# Changing a nanobody against an ABM domain-containing protein

The target was an ABM domain-containing protein: MSRVTFVSRMTVKEGREADFVRLCKQLTEKVHASEPDTLYYEFFRLREPRRYAVIESFASQEAEEAHMNSAALAELGPGIIDCLDGEYVREYLDPFEAP

The starting nanobody, numbered sequentially rather than by an antibody scheme, was: EVQLVESGGGLVQAGGSLGLSCSASGLTLGSNATGWYRQAPGKQREFVARITTKGGTDYADTVKGRFTISRDNAKNTVYLQMNSLKPEDTAVYYCSSLVRRFRFYWGQGTLVTVSS

The predicted pose of the binder on its target:
């Protein structure tokens, strides 16, 4: 089964960074607690103002789909997206030896 | 193009019941996690209920035991049955489907008003 890894980059609206960080921390805690096949899940501040990234790695496409179906994402995802100025920009990271 | 359309909103007395529907075009609701959210005037939108692709359901604590989410795949429609309604359930109710991590599709909302 092929591992799925990507980075998503985003810009947060002026005045919404405190909400964004709070919600991202809550989501990260729930993912770590409930998703054993999610291998990596962390949000980061980028060095530019209001710029953030999340790095996500899943053991399989099935693990990614389970995350997409999670109660945590349904509860917290819309609030996080409401903080964004524009949409996520996602980039998939494939190993040098693609399956 | 993707459209989600909520219907069934209206005025109901406290203690009453109301059923909401969410119909989709351009998107198969059974292939995506789908849920109901609500927003009261001056408040942030909040989670109400979700149904997974495999039929699993979850509810916000404030509605557990009173609300039921269900899906009819043949009609590409998701429902929210709301029983024992309270004035604090008054809100615009939105249907949403999550496609990939950064894309939630939303309907226009349907207003539910619960009078005392």

All structures and binding effects described here were computed, not measured.

## L98P

Our calculations indicated that L98P strongly disfavored complex formation with the target. Leu98, in the binder's CDR3 loop, had rested against the target's Met68 and Leu73, and with proline the model found no reliable binding position. Proline probably both shortened the hydrophobic reach and constrained the backbone. The starting design remained the parent sequence.

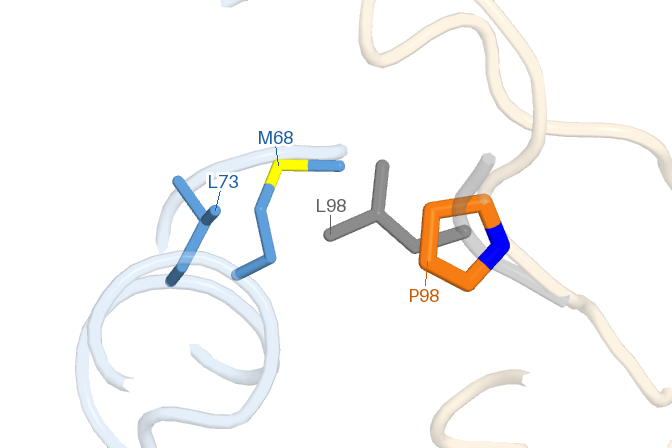
L98P, overlaid on the parent's pose, with the old side chain in gray, the new one in orange and the target's Met68 and Leu73 in blue. Here and below, any dashes link polar atoms that lie close in one sampled model; the text goes by what most predictions agree on, which may be fewer bonds.

## T53S, R101S and F102M

Taken together, T53S, R101S and F102M seemed binding-neutral in the prediction. In CDR2, Ser53 preserved threonine's hydrogen bonds to the target's Asn69. In CDR3, Ser101 replaced a loosely engaged arginine and made a backbone hydrogen bond to target Tyr88, while Met102 kept phenylalanine's contact with Tyr88 and also reached target Leu73 and Ile81. The binder's Arg100 gained salt bridges to target Glu64 and Glu65. These added contacts brought no clear advantage, and the changes were not kept.

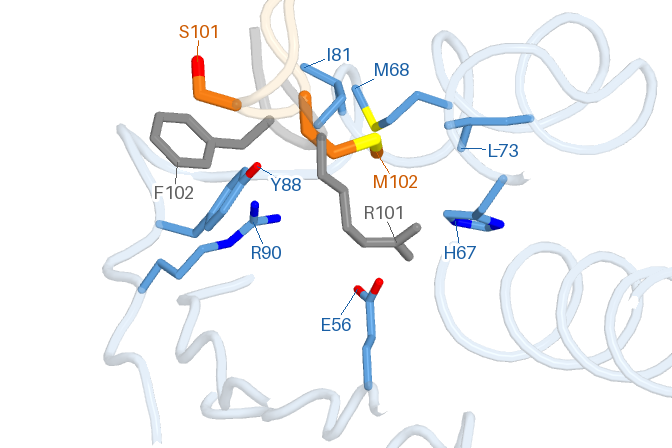
F102M and R101S, with target residues including Leu73, Ile81 and Tyr88.

## D58Y

Introduced into the binder, D58Y gave a predicted affinity that was severely compromised. Asp58 in CDR2 had only grazed the target's Ala71, yet the tyrosine variant could not be placed with confidence. So slight a contact does not explain the loss, and the parent sequence stayed as it was.

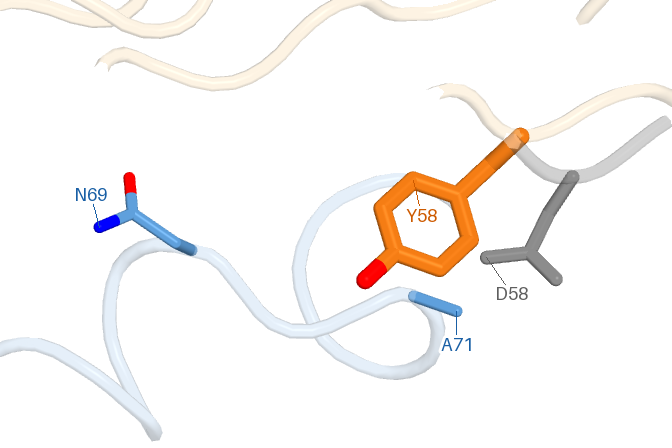
D58Y beside the target's Asn69 and Ala71.

## R101V

The bottom line on R101V was improved predicted binding. Arg101 in CDR3 had only brushed the target's Met68, Tyr88 and Arg90. Valine settled against Arg90, and the binder's neighboring Arg100 gained a salt bridge to target Glu64. Removing a positive charge near a target arginine plausibly helped, although the earlier variant containing Ser101 had removed it too without a net gain. This variant became the parent sequence.

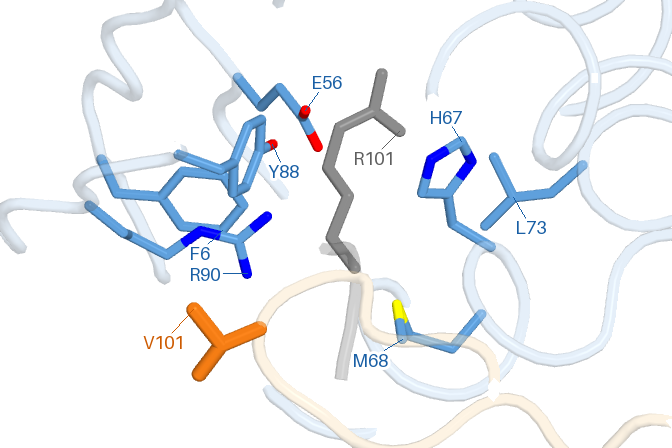
R101V, with target residues including Met68, Tyr88 and Arg90.

## F104E

Carrying F104E, the binder was predicted to be greatly impaired relative to the parent sequence. Phe104 in CDR3 had covered Gly77, Pro78 and Ile81 on a target helix, and glutamate left no dependable model of the complex. That nonpolar patch probably offered a carboxylate nothing in return for shedding its water. Phenylalanine stayed.

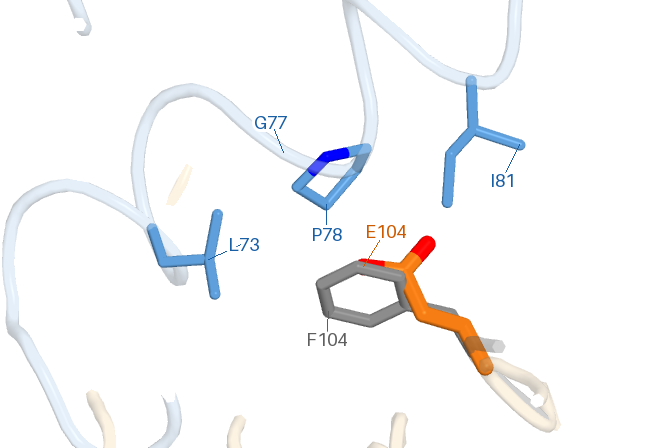
F104E, overlaid on the parent's pose, near the target's Gly77, Pro78 and Ile81.

## F102E

The call for F102E was that computed binding went sharply down. In the parent sequence, Phe102 of CDR3 lay against the target's Leu73, Gly77, Ile81 and Tyr88, whereas the glutamate variant had no convincing bound arrangement. In this background, the loss of hydrophobic contact apparently went uncompensated, and the change was dropped.

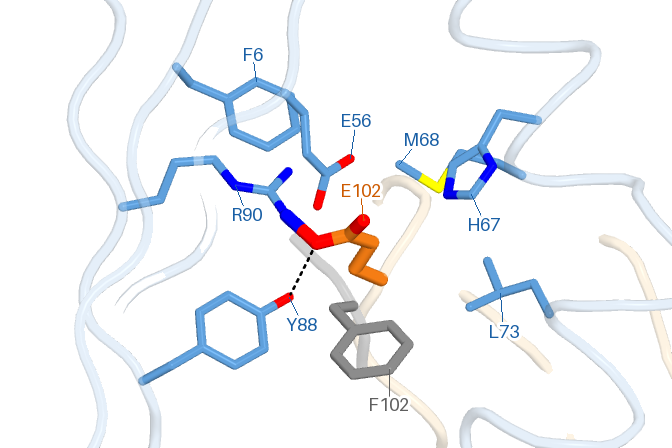
F102E, with target residues including Leu73, Tyr88 and Arg90.

## L98F

Our calculations indicated that L98F weighed heavily against complex formation. The binder's Leu98 had fitted against target Met68 and Leu73, but with phenylalanine the binding position became uncertain. Since proline had also fared badly, the site seemed to depend on leucine's size and shape as well as its nonpolar character. Leucine was retained.

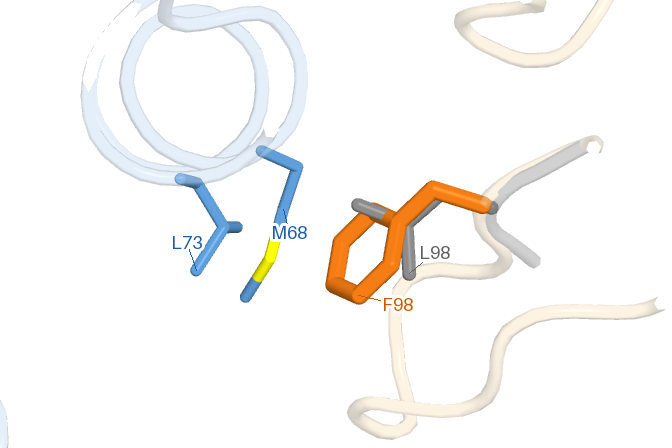
L98F beside the target's Met68 and Leu73.

## T52E

In the model, T52E seemed to hurt binding badly. Thr52 in CDR2 had sat against the target's Asn69, which the binder's Ala33, Arg50 and Thr53 also contacted. The variant gave no trustworthy complex, perhaps because a long, charged side chain could not fit into that close cluster. It was set aside.

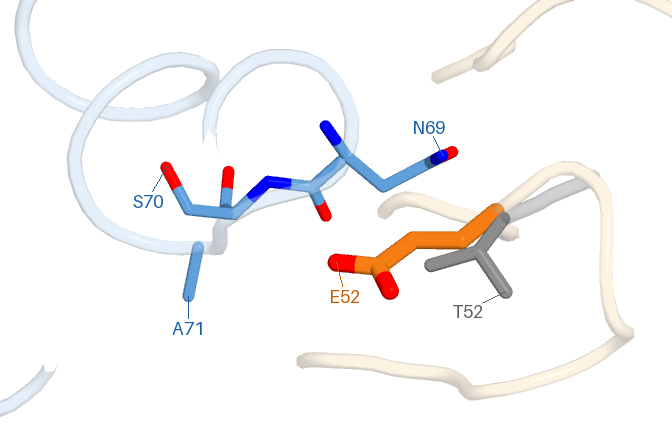
T52E, overlaid on the parent's pose, near the target's Asn69, Ser70 and Ala71.

## V101I, F102V and F104I

Introduced together, V101I, F102V and F104I left the predicted affinity deeply compromised. In CDR3, Val101 had touched the target's Arg90, while the two phenylalanines had spanned the target surface from Leu73 to Ile81, along with Tyr88. No reliable complex remained. Smaller, branched side chains may have covered that surface poorly, but the loss could not be assigned to any one change. None was kept.

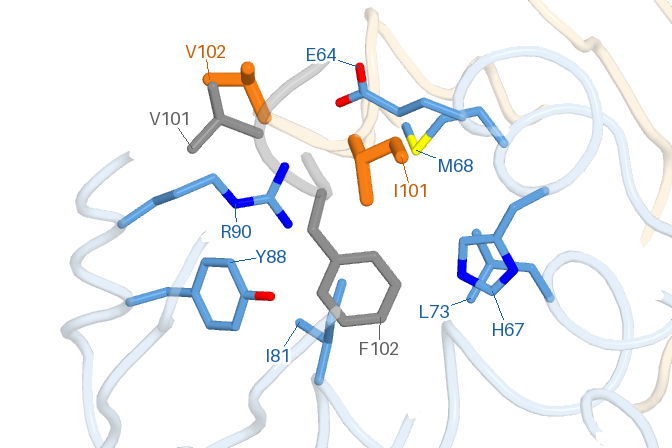
F102V and V101I, overlaid on the parent's pose, near the target's Leu73, Ile81, Tyr88 and Arg90.

## S31I, A33P and G56S

The net result of S31I, A33P and G56S was poorer predicted binding. Binder positions 31 in CDR1 and 56 in CDR2 made no consistent contact with the target before or after, and Pro33 in CDR1 met target Asn69 as alanine had. The binder's Arg50 did lose its contact with target Ser70, suggesting a subtle shift, though which change caused it was unclear. The parent sequence stood.

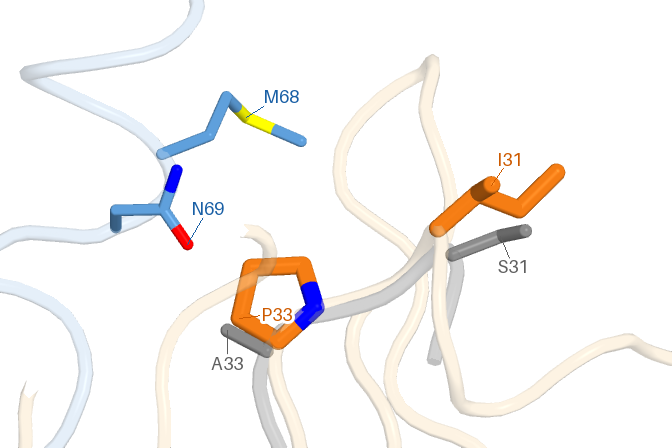
A33P and S31I, with the target's Met68 and Asn69.

## R100H

With R100H, the binder was expected to bind far less well than the parent sequence. Arg100 in CDR3 had formed a salt bridge with the target's Glu64, and the histidine variant could not be positioned reliably. Histidine is shorter and mostly uncharged at neutral pH, so it probably could not maintain that pairing. Arginine stayed.

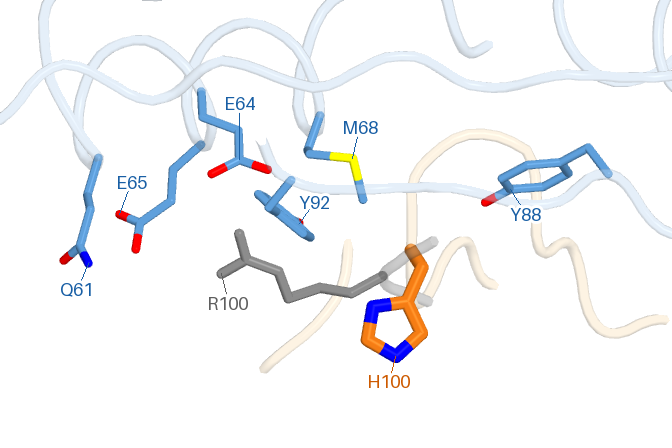
R100H, with target residues including Glu64, Glu65 and Met68.

## R100L

For R100L, the call was a steep fall in modelled binding. Leucine had no charge with which to replace the salt bridge from binder Arg100 to target Glu64, and no well-defined complex emerged. Together with the histidine result, this suggested a need for a long, positive side chain here. The change was discarded.

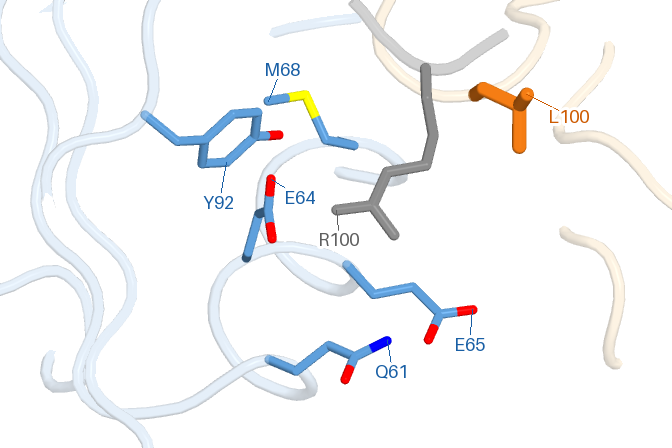
R100L, with target residues including Gln61, Glu64 and Glu65.

## F102V

Our calculations indicated that F102V alone strongly disfavored complex formation. The binder's Phe102 had reached target Leu73, Gly77, Ile81 and Tyr88, while valine left the model without a credible placement. Methionine had been tolerated here alongside other changes, so an aromatic ring seemed dispensable, but valine may have been too short or too awkwardly branched. It was not carried forward.

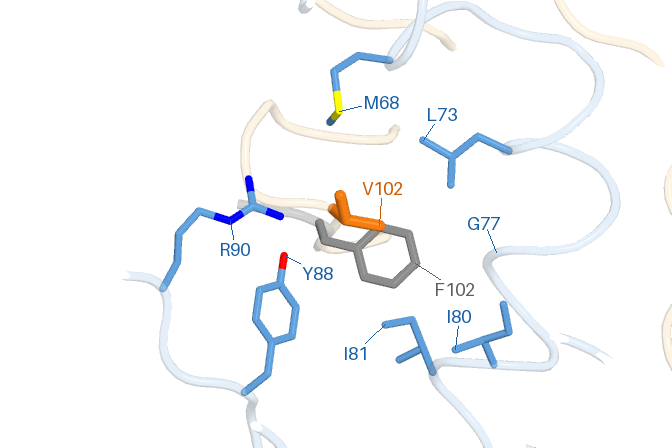
F102V, with target residues including Leu73, Gly77, Ile81 and Tyr88.

## R50S

By prediction, R50S seemed to hurt binding severely. Arg50 in CDR2 had hydrogen-bonded to the backbone of the target's Asn69 and lain along its Ser70, Ala71 and Ala74. The serine variant had no settled binding position. Serine can donate a hydrogen bond, but it probably lacked the reach and bulk to serve this site. The parent sequence was unchanged.

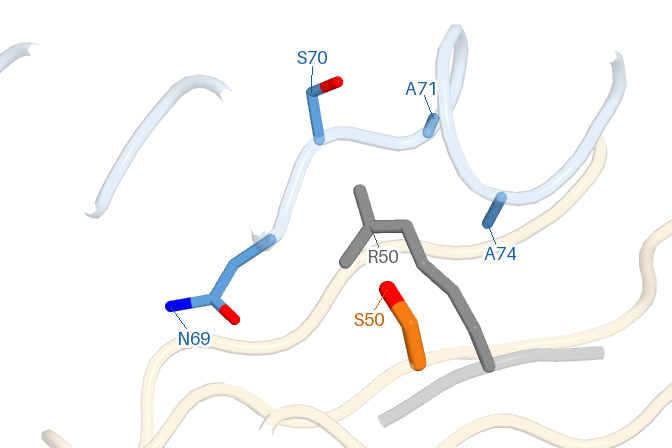
R50S beside the target's Asn69, Ser70, Ala71 and Ala74.

## V99L

Once introduced, V99L lowered the predicted affinity. Both valine and leucine at this CDR3 position made only glancing contact with the target's Met68, and the binder's Arg100 even gained a backbone hydrogen bond to target Arg90. The contacts did not account for the decline, and valine was kept.

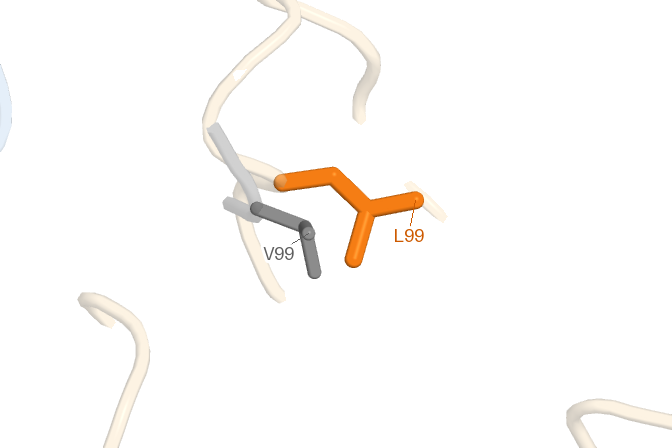
V99L, with no target residue close enough to be drawn.

## R50W, D58Y and F102E

The bottom line on R50W, D58Y and F102E was better predicted binding. In CDR2, Trp50 preserved the hydrogen bond to the target's Asn69 backbone and the contact with Ala74, as suits a bulky side chain with an NH donor, but gave up Ser70 and Ala71. Binder Tyr58 rested on target Ala71, as Asp58 had in this parent, without holding a negative charge near target Glu75. In CDR3, Glu102 lost phenylalanine's contacts with target Leu73, Gly77 and Ile81, but stayed against Tyr88 and added a backbone hydrogen bond to it.

D58Y and F102E had each been very damaging alone in the predictions, so their effects evidently depended on the surrounding sequence. Trp50 may have helped accommodate them, but no variant isolated its role. All three changes entered the parent sequence.

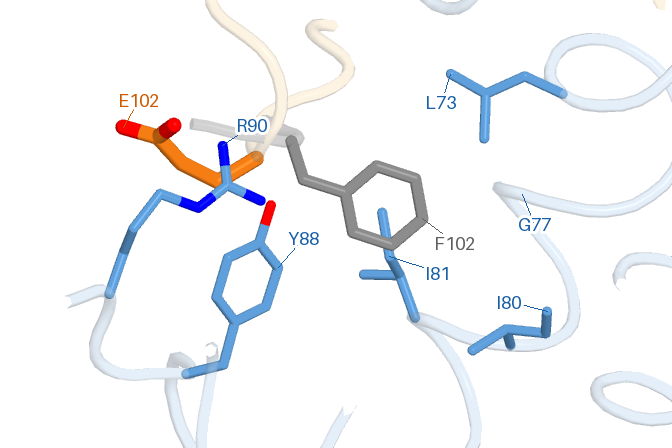
F102E, with target residues including Leu73, Ile81, Tyr88 and Arg90.

## V101E

Carrying V101E, the binder was greatly improved in predicted binding over the parent sequence. Val101 in CDR3 had by now been making a backbone hydrogen bond to the target's Tyr88. Glutamate kept it and added contact with target Arg90, while the binder's Glu102 came to rest against target Leu73. A negative side chain plausibly suited the neighborhood of Arg90 better than a neutral or positive one, although Glu101 itself showed no salt bridge. The change was kept.

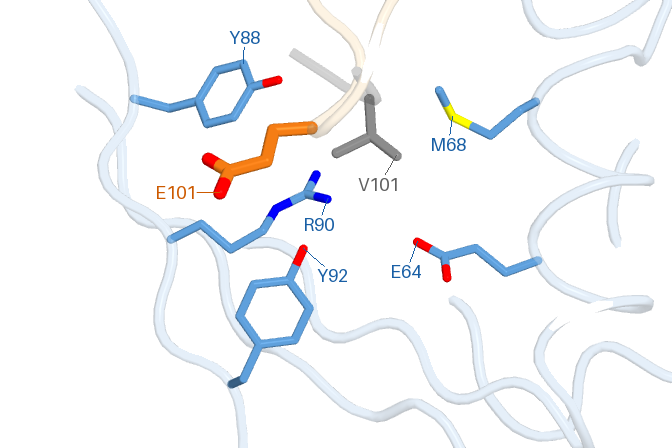
V101E, with target residues including Tyr88, Arg90 and Tyr92.

## R50W, D58Y, R101E and F102E together

The best design carried these four changes from the start, with position 101 reached by way of valine: EVQLVESGGGLVQAGGSLGLSCSASGLTLGSNATGWYRQAPGKQREFVAWITTKGGTYYADTVKGRFTISRDNAKNTVYLQMNSLKPEDTAVYYCSSLVREERFYWGQGTLVTVSS

It was predicted to bind far better than the starting nanobody, with a confidently modelled interface. In that complex, the binder's Glu102 formed a salt bridge with target Arg90 and a hydrogen bond with His67, and touched Met68 and Leu73, despite lying near the target's like-charged Glu56. The binder's Arg103 paired with target Glu87.

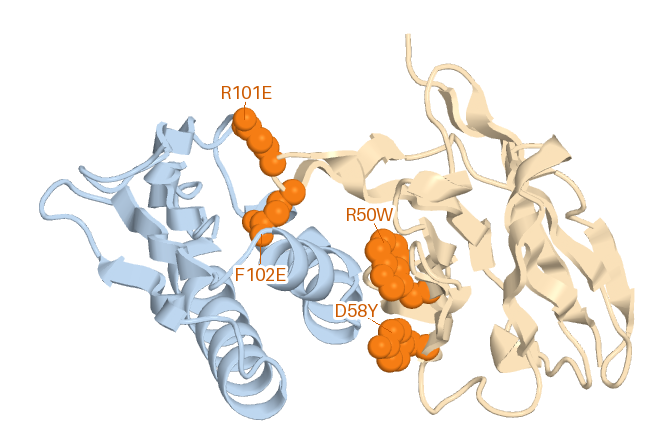
The whole final complex, with the target in pale blue, the binder in pale orange and the side chains changed by R50W, D58Y, R101E and F102E as orange spheres.

## What this target wants from a binder

The predictions favored well-fitted hydrophobic side chains on the target's helices: binder Leu98 against Met68 and Leu73, and binder Phe104 over Gly77, Pro78 and Ile81. The binder's framework extended this surface through Tyr37, Phe47 and Trp106, and its Arg45 paired with target Asp82, though none of these was varied.

Around target Asn69, they favored a large hydrogen-bond donor at binder position 50, threonine at 52 and a small hydroxyl side chain at 53. In CDR3, they favored complementary charges, with Arg100 facing target Glu64 and glutamates at 101 and 102 near target Arg90. Binder Tyr58 and Glu102 were favored only as a set with Trp50.

The predictions argued against proline or phenylalanine at binder position 98, leucine at 99, glutamate at 52 or 104, serine at 50, valine at 102 and loss of the positive charge at 100.